Interviewer: What surface does this nanobody cover? Its target is the histidine biosynthesis bifunctional protein HisIE.

Target sequence: MAKEYTEELLIDFGSDGKKLLPVVTQDFTTKEVLILSFVNQEAFEETRRSGYATYWSRSRNELWKKGLTSGDLLRMEEIRINCEQNSLLYLVTPEGKGACHAKDESGMPFSSCYYRKITDSNKLEKI

Starting nanobody: QVQLQESGGGLVQPGGSLRLSCAASGLTSDNYIMSWYRQAPGKERELVATTGTTEKLKQYADSVKGRFTISRDNAKNTVSLQMNSLKPEDTAVYYCNLIDLSRRGGTKYWGQGTQVTVSS

This is the structural model for those sequences.
Amino acid sequence: MAKEYTEELLIDFGSDGKKLLPVVTQDFTTKEVLILSFVNQEAFEETRRSGYATYWSRSRNELWKKGLTSGDLLRMEEIRINCEQNSLLYLVTPEGKGACHAKDESGMPFSSCYYRKITDSNKLEKI
Amino acid sequence: QVQLQESGGGLVQPGGSLRLSCAASGLTSDNYIMSWYRQAPGKERELVATTGTTEKLKQYADSVKGRFTISRDNAKNTVSLQMNSLKPEDTAVYYCNLIDLSRRGGTKYWGQGTQVTVSS
């Protein structure tokens, strides 16, 4: 069955639900790309059930919900899927000060984890 | 209106155990985050443990990992904190916190607190 042409949701999380899909998280209003992360079936289903972005941490082998302790939660507006149904786009409204753990000089969290560019000299420059 | 009632605090010797409980009333769903915070005299309130919208979403302060266990009973809308191997530095007022995610913006509620005292 060609996944590109069906209306059926055919995400393959593997037989045990543990296969990971990459997820891009983007601000619904500004379209700023905020985070790249991963989900298994459990994280995907918890995102849909709770209405708040929930991911799978490969390093910790556990669910993580962005902002669970800080209150910088990411409220789901929409989930999109790519043509082959093997990656996701989470469109969110951030409900806190910023999506990134890192902070600027004033102590405010960056809105996105992609706050630096790589220069021709292999150095990082804030945007 | 959501209301929180803590119980289970008390006086215990070092190495002892206590179990705190927090019962929530007025909830319309199980779509909420529950946490335990504590505040020692002269210190800022600090996070101890959090359970998210599912039992598998748990987080602990480093100072209590391996000693404290948070658990959640959705049928009773109750969260518990099992505190083992208690130390004098665990002495504090323990507060239950709930964030109700069924409402836009995540409404936050606090209990009145329960005293835990660990002394030799």
């Amino acid at each position: 069955m060609a996944k590109e042409y069906t209306e059926e949701l055919l995400i393959d999380f593997g037989s045990d639900g543990k296969k990971l899909l990459p997820v891009v998280t983007q601000d619904f209003t500004t379209k700023e790309v905020l985070i790249l992360s991963f989900v298994n079936q459990e994280a995907f289903e918890e995102t849909r059930r709770s209405g708040y972005a929930t991911y799978w941490s490969r390093s910790r082998n556990e669910l993580w919900k962005k902002g669970l302790t800080s209150g910088d939660l990411l409220r789901m507006e929409e989930i999109r899927i790519n043509c082959e149904q093997n990656s996701l786009l989470y469109l969110v409204t951030p409900e806190g000060k910023g999506a990134c753990h890192a902070k600027d000089e004033s102590g405010m969290p960056f809105s996105s984890c992609y706050y630096r560019k790589i220069t021709d000299s292999n150095k990082l420059e804030k945007i | 209106q959501v209301q929180l009632q803590e119980s289970g605090g008390g006086l215990v010797q070092p190495g002892g155990s206590l179990r705190l409980s927090c019962a929530a009333s007025g909830l319309t769903s199980d779509n909420y985050i529950m946490s335990w915070y504590r505040q020692a005299p002269g210190k800022e309130r600090e996070l101890v443990a959090t359970t998210g919208t599912t039992e598998k979403l748990k987080q602990y302060a480093d100072s209590v990992k391996g000693r404290f266990t948070i658990s959640r009973d959705n049928a009773k809308n109750t969260v518990s904190l099992q505190m083992n191997s208690l130390k004098p530095e665990d002495t504090a007022v323990y507060y239950c916190n709930l964030i109700d995610l069924s409402r836009r913006g995540g409404t936050k509620y606090w209990g009145q607190g329960t005293q835990v005292t660990v002394s030799s």

Designer: It covers a charged stretch of helix with target Glu42, Glu46 and Arg49, a strand with Leu63, Trp64 and Lys65, and loops bearing Tyr52, Leu68 and Glu95. Numbering is sequential along each chain, not an antibody scheme. All structures and outcomes here are computed, not measured. Each trial is compared with the reference, the best design so far.

Interviewer: What does G106S do in CDR3?

Designer: It is predicted to strengthen binding. Glycine only grazes target Tyr52 and Glu95, whereas serine makes backbone hydrogen bonds to both and a further bond to Glu95, plausibly because a hydroxyl suits a carboxylate. Binder Gly105 loses its bond to that glutamate, while binder Arg104 gains a salt bridge with target Glu77. This becomes the reference.

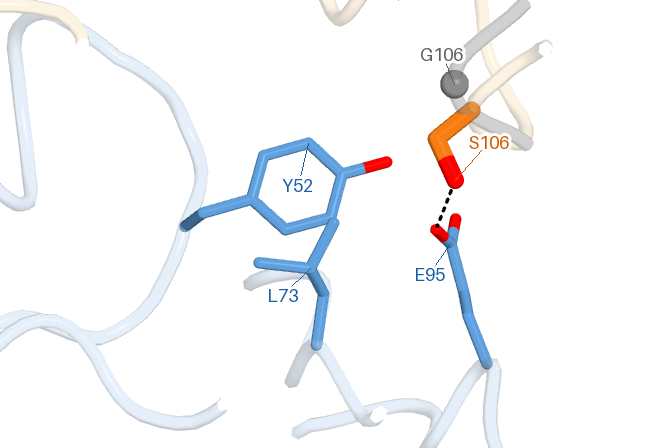
G106S beside target Tyr52, Leu73 and Glu95, with the old side chain gray, the new orange and target residues blue. These views use one predicted model apiece and draw its polar contacts as dashes; only those that persist from model to model count as bonds in the text.

Interviewer: And T54V in CDR2?

Designer: The mutation is predicted to be harmless, without benefit. Both similarly shaped residues rest against target Glu46, suggesting the hydroxyl is dispensable. Threonine stays.

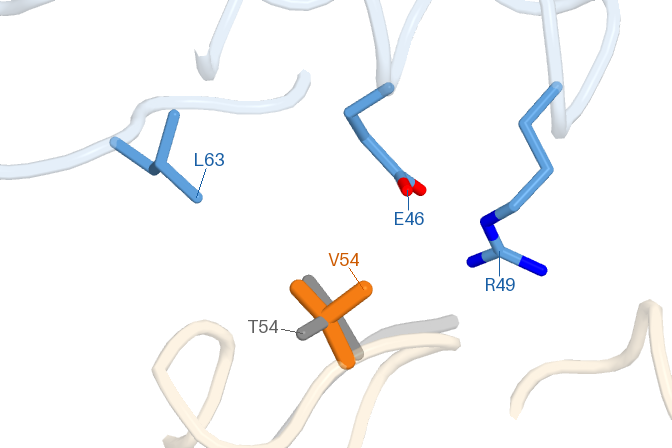
T54V with target Glu46, Arg49 and Leu63.

Interviewer: How about R104Y+G105L in CDR3?

Designer: That pair is expected to hurt and is dropped. Tyrosine hydrogen-bonds to target Arg75 and removes a close pairing of positive charges, but gives up the salt bridge to target Glu77. Leucine, like glycine, hardly reaches the target. Either change could be responsible.

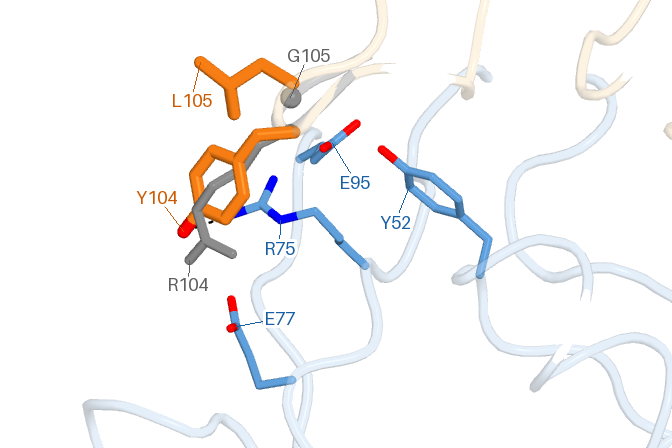
R104Y+G105L with target Tyr52, Arg75, Glu77 and Glu95.

Interviewer: What happens with I33L in CDR1?

Designer: It is predicted to weaken binding. Leucine keeps the contact with target Leu68 and adds Lys65, but CDR2's contacts rearrange. Despite some gains, binder Lys56 loses its salt bridge to target Glu42, and binder Leu57 leaves target Trp64. The different branching may shift how the nanobody sits. Isoleucine remains.

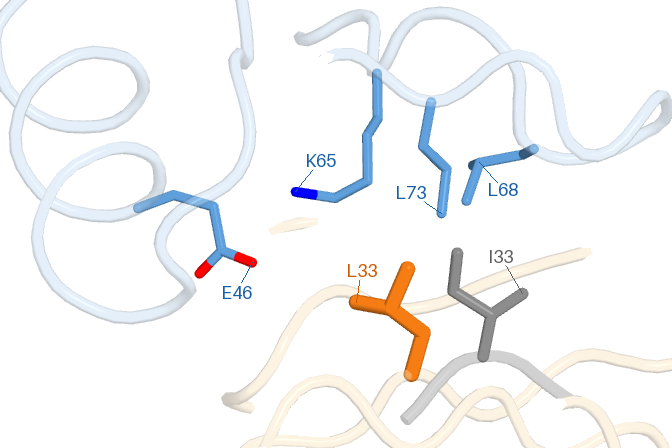
I33L with target Glu46, Lys65, Leu68 and Leu73.

Interviewer: And S106A+K108H in CDR3?

Designer: Together they are predicted to be harmful, so neither is kept. Alanine loses serine's hydrogen bonds to target Tyr52 and Glu95, and histidine loses lysine's faint contact with target Gly71. Binder Gly105 regains its bond, but the salt bridge to target Glu77 disappears. This largely reverses the contact changes of G106S, a likely explanation, though histidine may contribute.

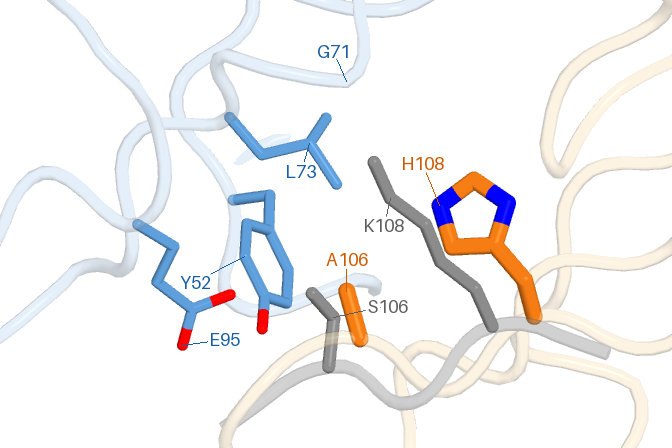
S106A+K108H with target Tyr52, Gly71, Leu73 and Glu95.

Interviewer: What about K56R+D100L?

Designer: This pair is predicted to boost binding and joins the reference. In CDR2, arginine keeps lysine's packing and salt bridge with target Glu42. CDR3 position 100 has no stable target contact before or after. Binder Arg104 loses its contacts with both like-charged Arg75 and oppositely charged Glu77 on the target. These changes don't clearly explain the gain, and neither mutation can take sole credit.

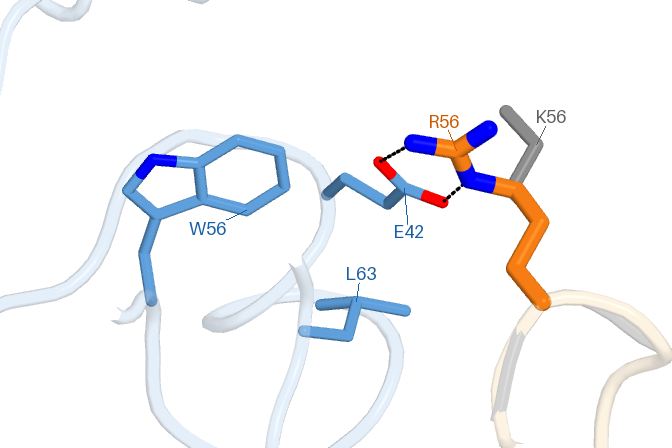
K56R with target Glu42, Trp56 and Leu63.

Interviewer: How does G105N+S106L fare?

Designer: It is predicted to diminish binding. Asparagine adds a backbone hydrogen bond to target Tyr52, but leucine trades serine's bonds for packing against target Leu73 and Glu95. A hydrocarbon is probably a poorer partner for that glutamate, although the two mutations aren't separated. The reference stands.

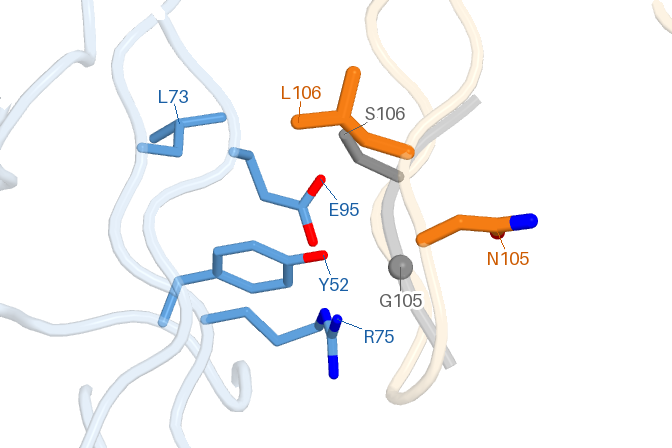
G105N+S106L with target Tyr52, Leu73, Arg75 and Glu95.

Interviewer: And M34A in CDR1?

Designer: It is expected to help, and it is carried forward. Neither residue makes lasting contact with the target, so contacts offer no explanation. This position usually faces a nanobody's core, and a smaller side chain might let the loop settle differently.

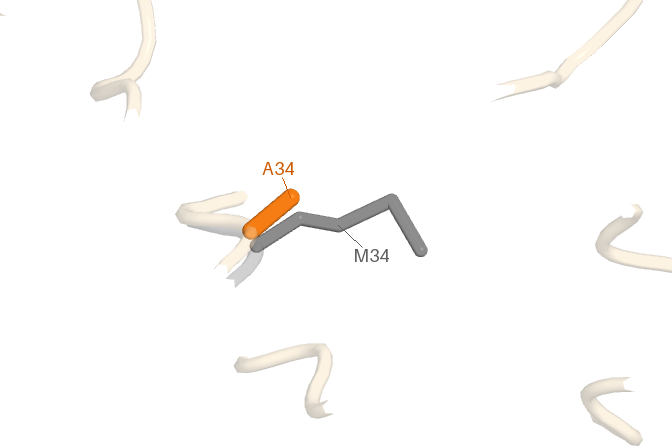
M34A, with no target residue near enough to draw.

Interviewer: What does R103N do in CDR3?

Designer: Predicted binding is about unchanged. Arginine's backbone hydrogen bond to target Arg75 gives way to a glancing contact, so that bond seems to matter little. Arginine stays.

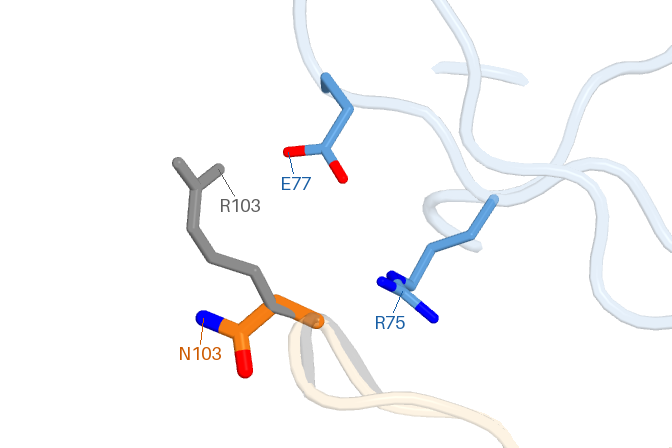
R103N with target Arg75 and Glu77.

Interviewer: And S102D+G105Y in the same loop?

Designer: The combination is expected to hurt and is set aside. Aspartate makes a backbone hydrogen bond to target Tyr52, which serine only brushes, and binder Arg104 gains one to target Arg75. The new tyrosine engages no more than glycine does. The contacts leave the decline unexplained.

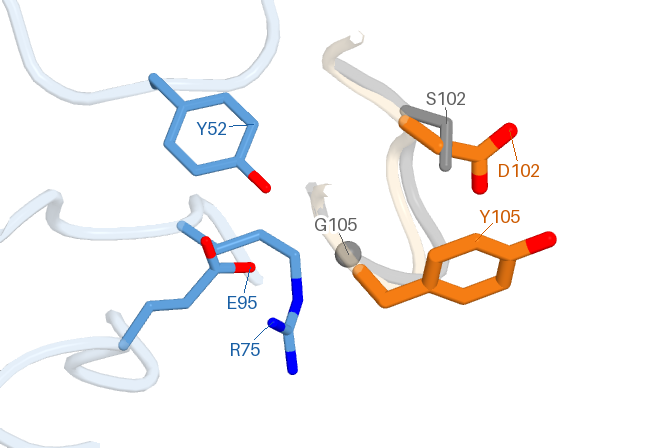
S102D+G105Y with target Tyr52, Arg75 and Glu95.

Interviewer: What about N31R in CDR1?

Designer: It is predicted to be harmful. Asparagine nestles against target Ser50 and hydrogen-bonds to its backbone, while arginine merely skims target Arg49 and Ser50. The short amide apparently fits where a long, positive side chain cannot, and it is retained.

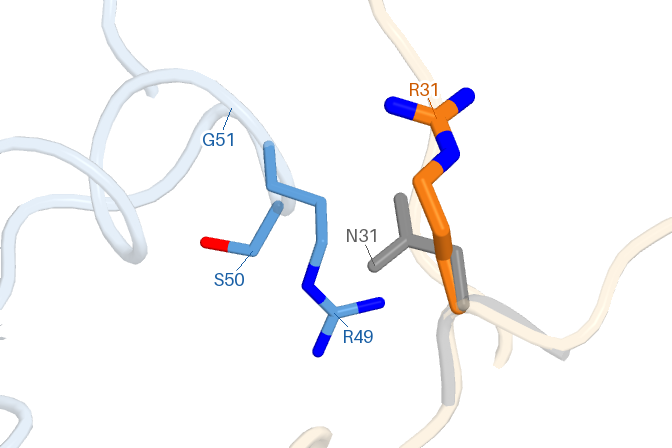
N31R with target Arg49, Ser50 and Gly51.

Interviewer: How does G105P+K108R compare?

Designer: It is predicted to be neutral, leaving the reference in place. Proline packs against target Glu95, which glycine scarcely meets, and arginine brushes target Gly71. Binder Arg104 returns to target Arg75 and Glu77, while binder Thr53 and Thr54 lose packing against target Ser50 and Glu46, respectively. Gains and losses may cancel.

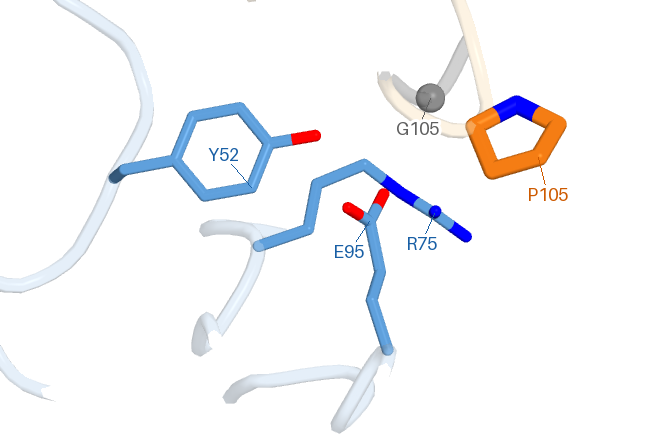
G105P with target Tyr52, Arg75 and Glu95.

Interviewer: And K108R alone?

Designer: It is expected neither to help nor to hurt, and isn't adopted. Lysine has no persistent contact, arginine grazes target Gly71, and the same threonine contacts vanish. Comparing the two trials suggests that proline at binder position 105 is tolerated too.

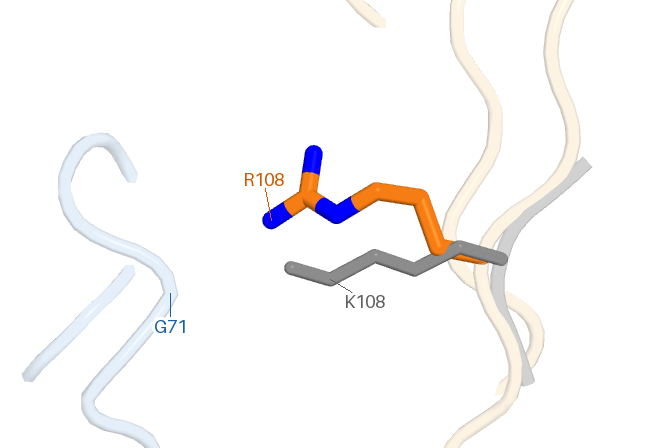
K108R with target Gly71.

Interviewer: What happens with T53S+L57Y in CDR2?

Designer: This pair is predicted to weaken binding sharply and is discarded. Serine still hydrogen-bonds to target Glu46 and Arg49 but lacks threonine's packing against Ser50. Tyrosine keeps target Leu63 and Lys65 and reaches Leu68, yet loses Glu46 and Trp64. Binder Thr54 also leaves that glutamate. Removing a methyl group and adding a bulky ring may spoil a close fit, though each mutation's share is unknown.

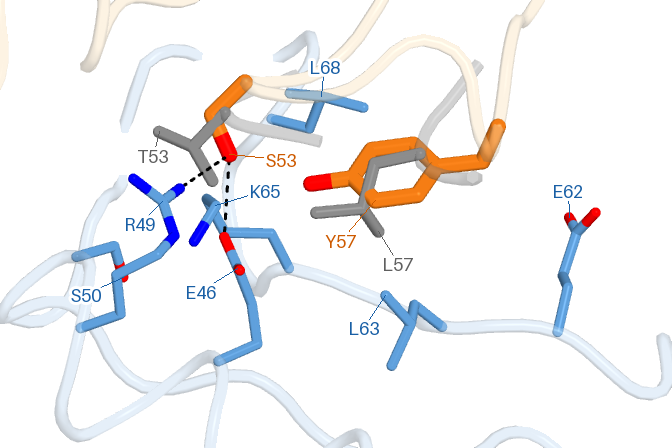
T53S+L57Y with target Glu46, Arg49, Ser50, Glu62, Leu63, Lys65 and Leu68.

Interviewer: And G52S, also in CDR2?

Designer: It is predicted to diminish binding, so glycine stays. Both residues lightly touch target Leu68, and serine adds only marginal contact with Glu46 and Lys65. Binder Thr53 loses its packing against target Ser50, suggesting that even a small side chain nudges the loop.

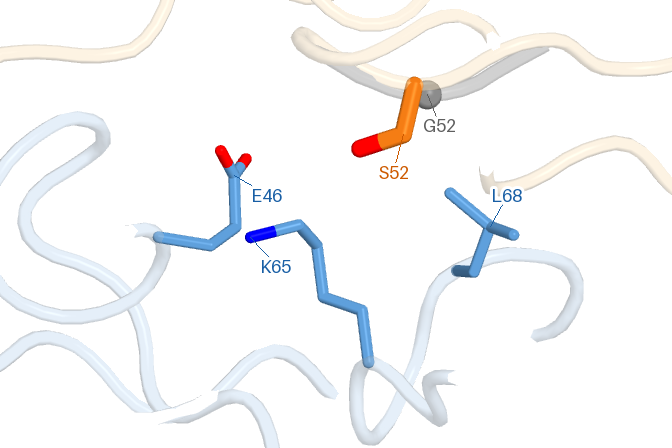
G52S with target Glu46, Lys65 and Leu68.

Interviewer: Which design is best overall?

Designer: The one carrying M34A+K56R+D100L+G106S. It is predicted to bind far better than the start, with moderate confidence in the modelled interface.

Final sequence: QVQLQESGGGLVQPGGSLRLSCAASGLTSDNYIASWYRQAPGKERELVATTGTTERLKQYADSVKGRFTISRDNAKNTVSLQMNSLKPEDTAVYYCNLILLSRRGSTKYWGQGTQVTVSS

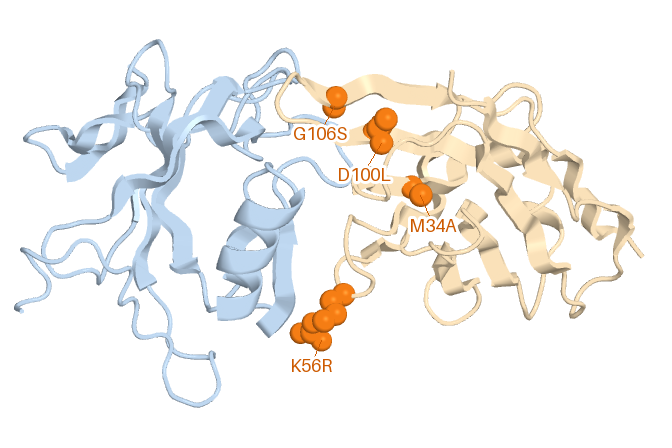
The final complex, with the target pale blue, the binder pale orange and side chains that differ from the start as orange spheres.

Interviewer: So what does this target want from a binder?

Designer: The predictions favor short polar side chains at hydrogen-bonding sites: binder Ser106 for target Tyr52 and Glu95, binder Asn31 for target Ser50, and binder Thr53 for target Glu46 and Arg49. They favor aliphatic packing, with binder Ile33 on target Leu68 and Leu73, and binder Leu57 across target Glu46, Leu63, Trp64 and Lys65. A positive residue at binder position 56 complements target Glu42.

On the binder, they also favor Gly52, Ala34 and, together with Arg56, Leu100, while positions 54, 103 and 108 tolerate the single substitutions tried. They argue against leucine at 33, arginine at 31, the pairs that replace Ser106 or put leucine or tyrosine at 105, and above all T53S+L57Y.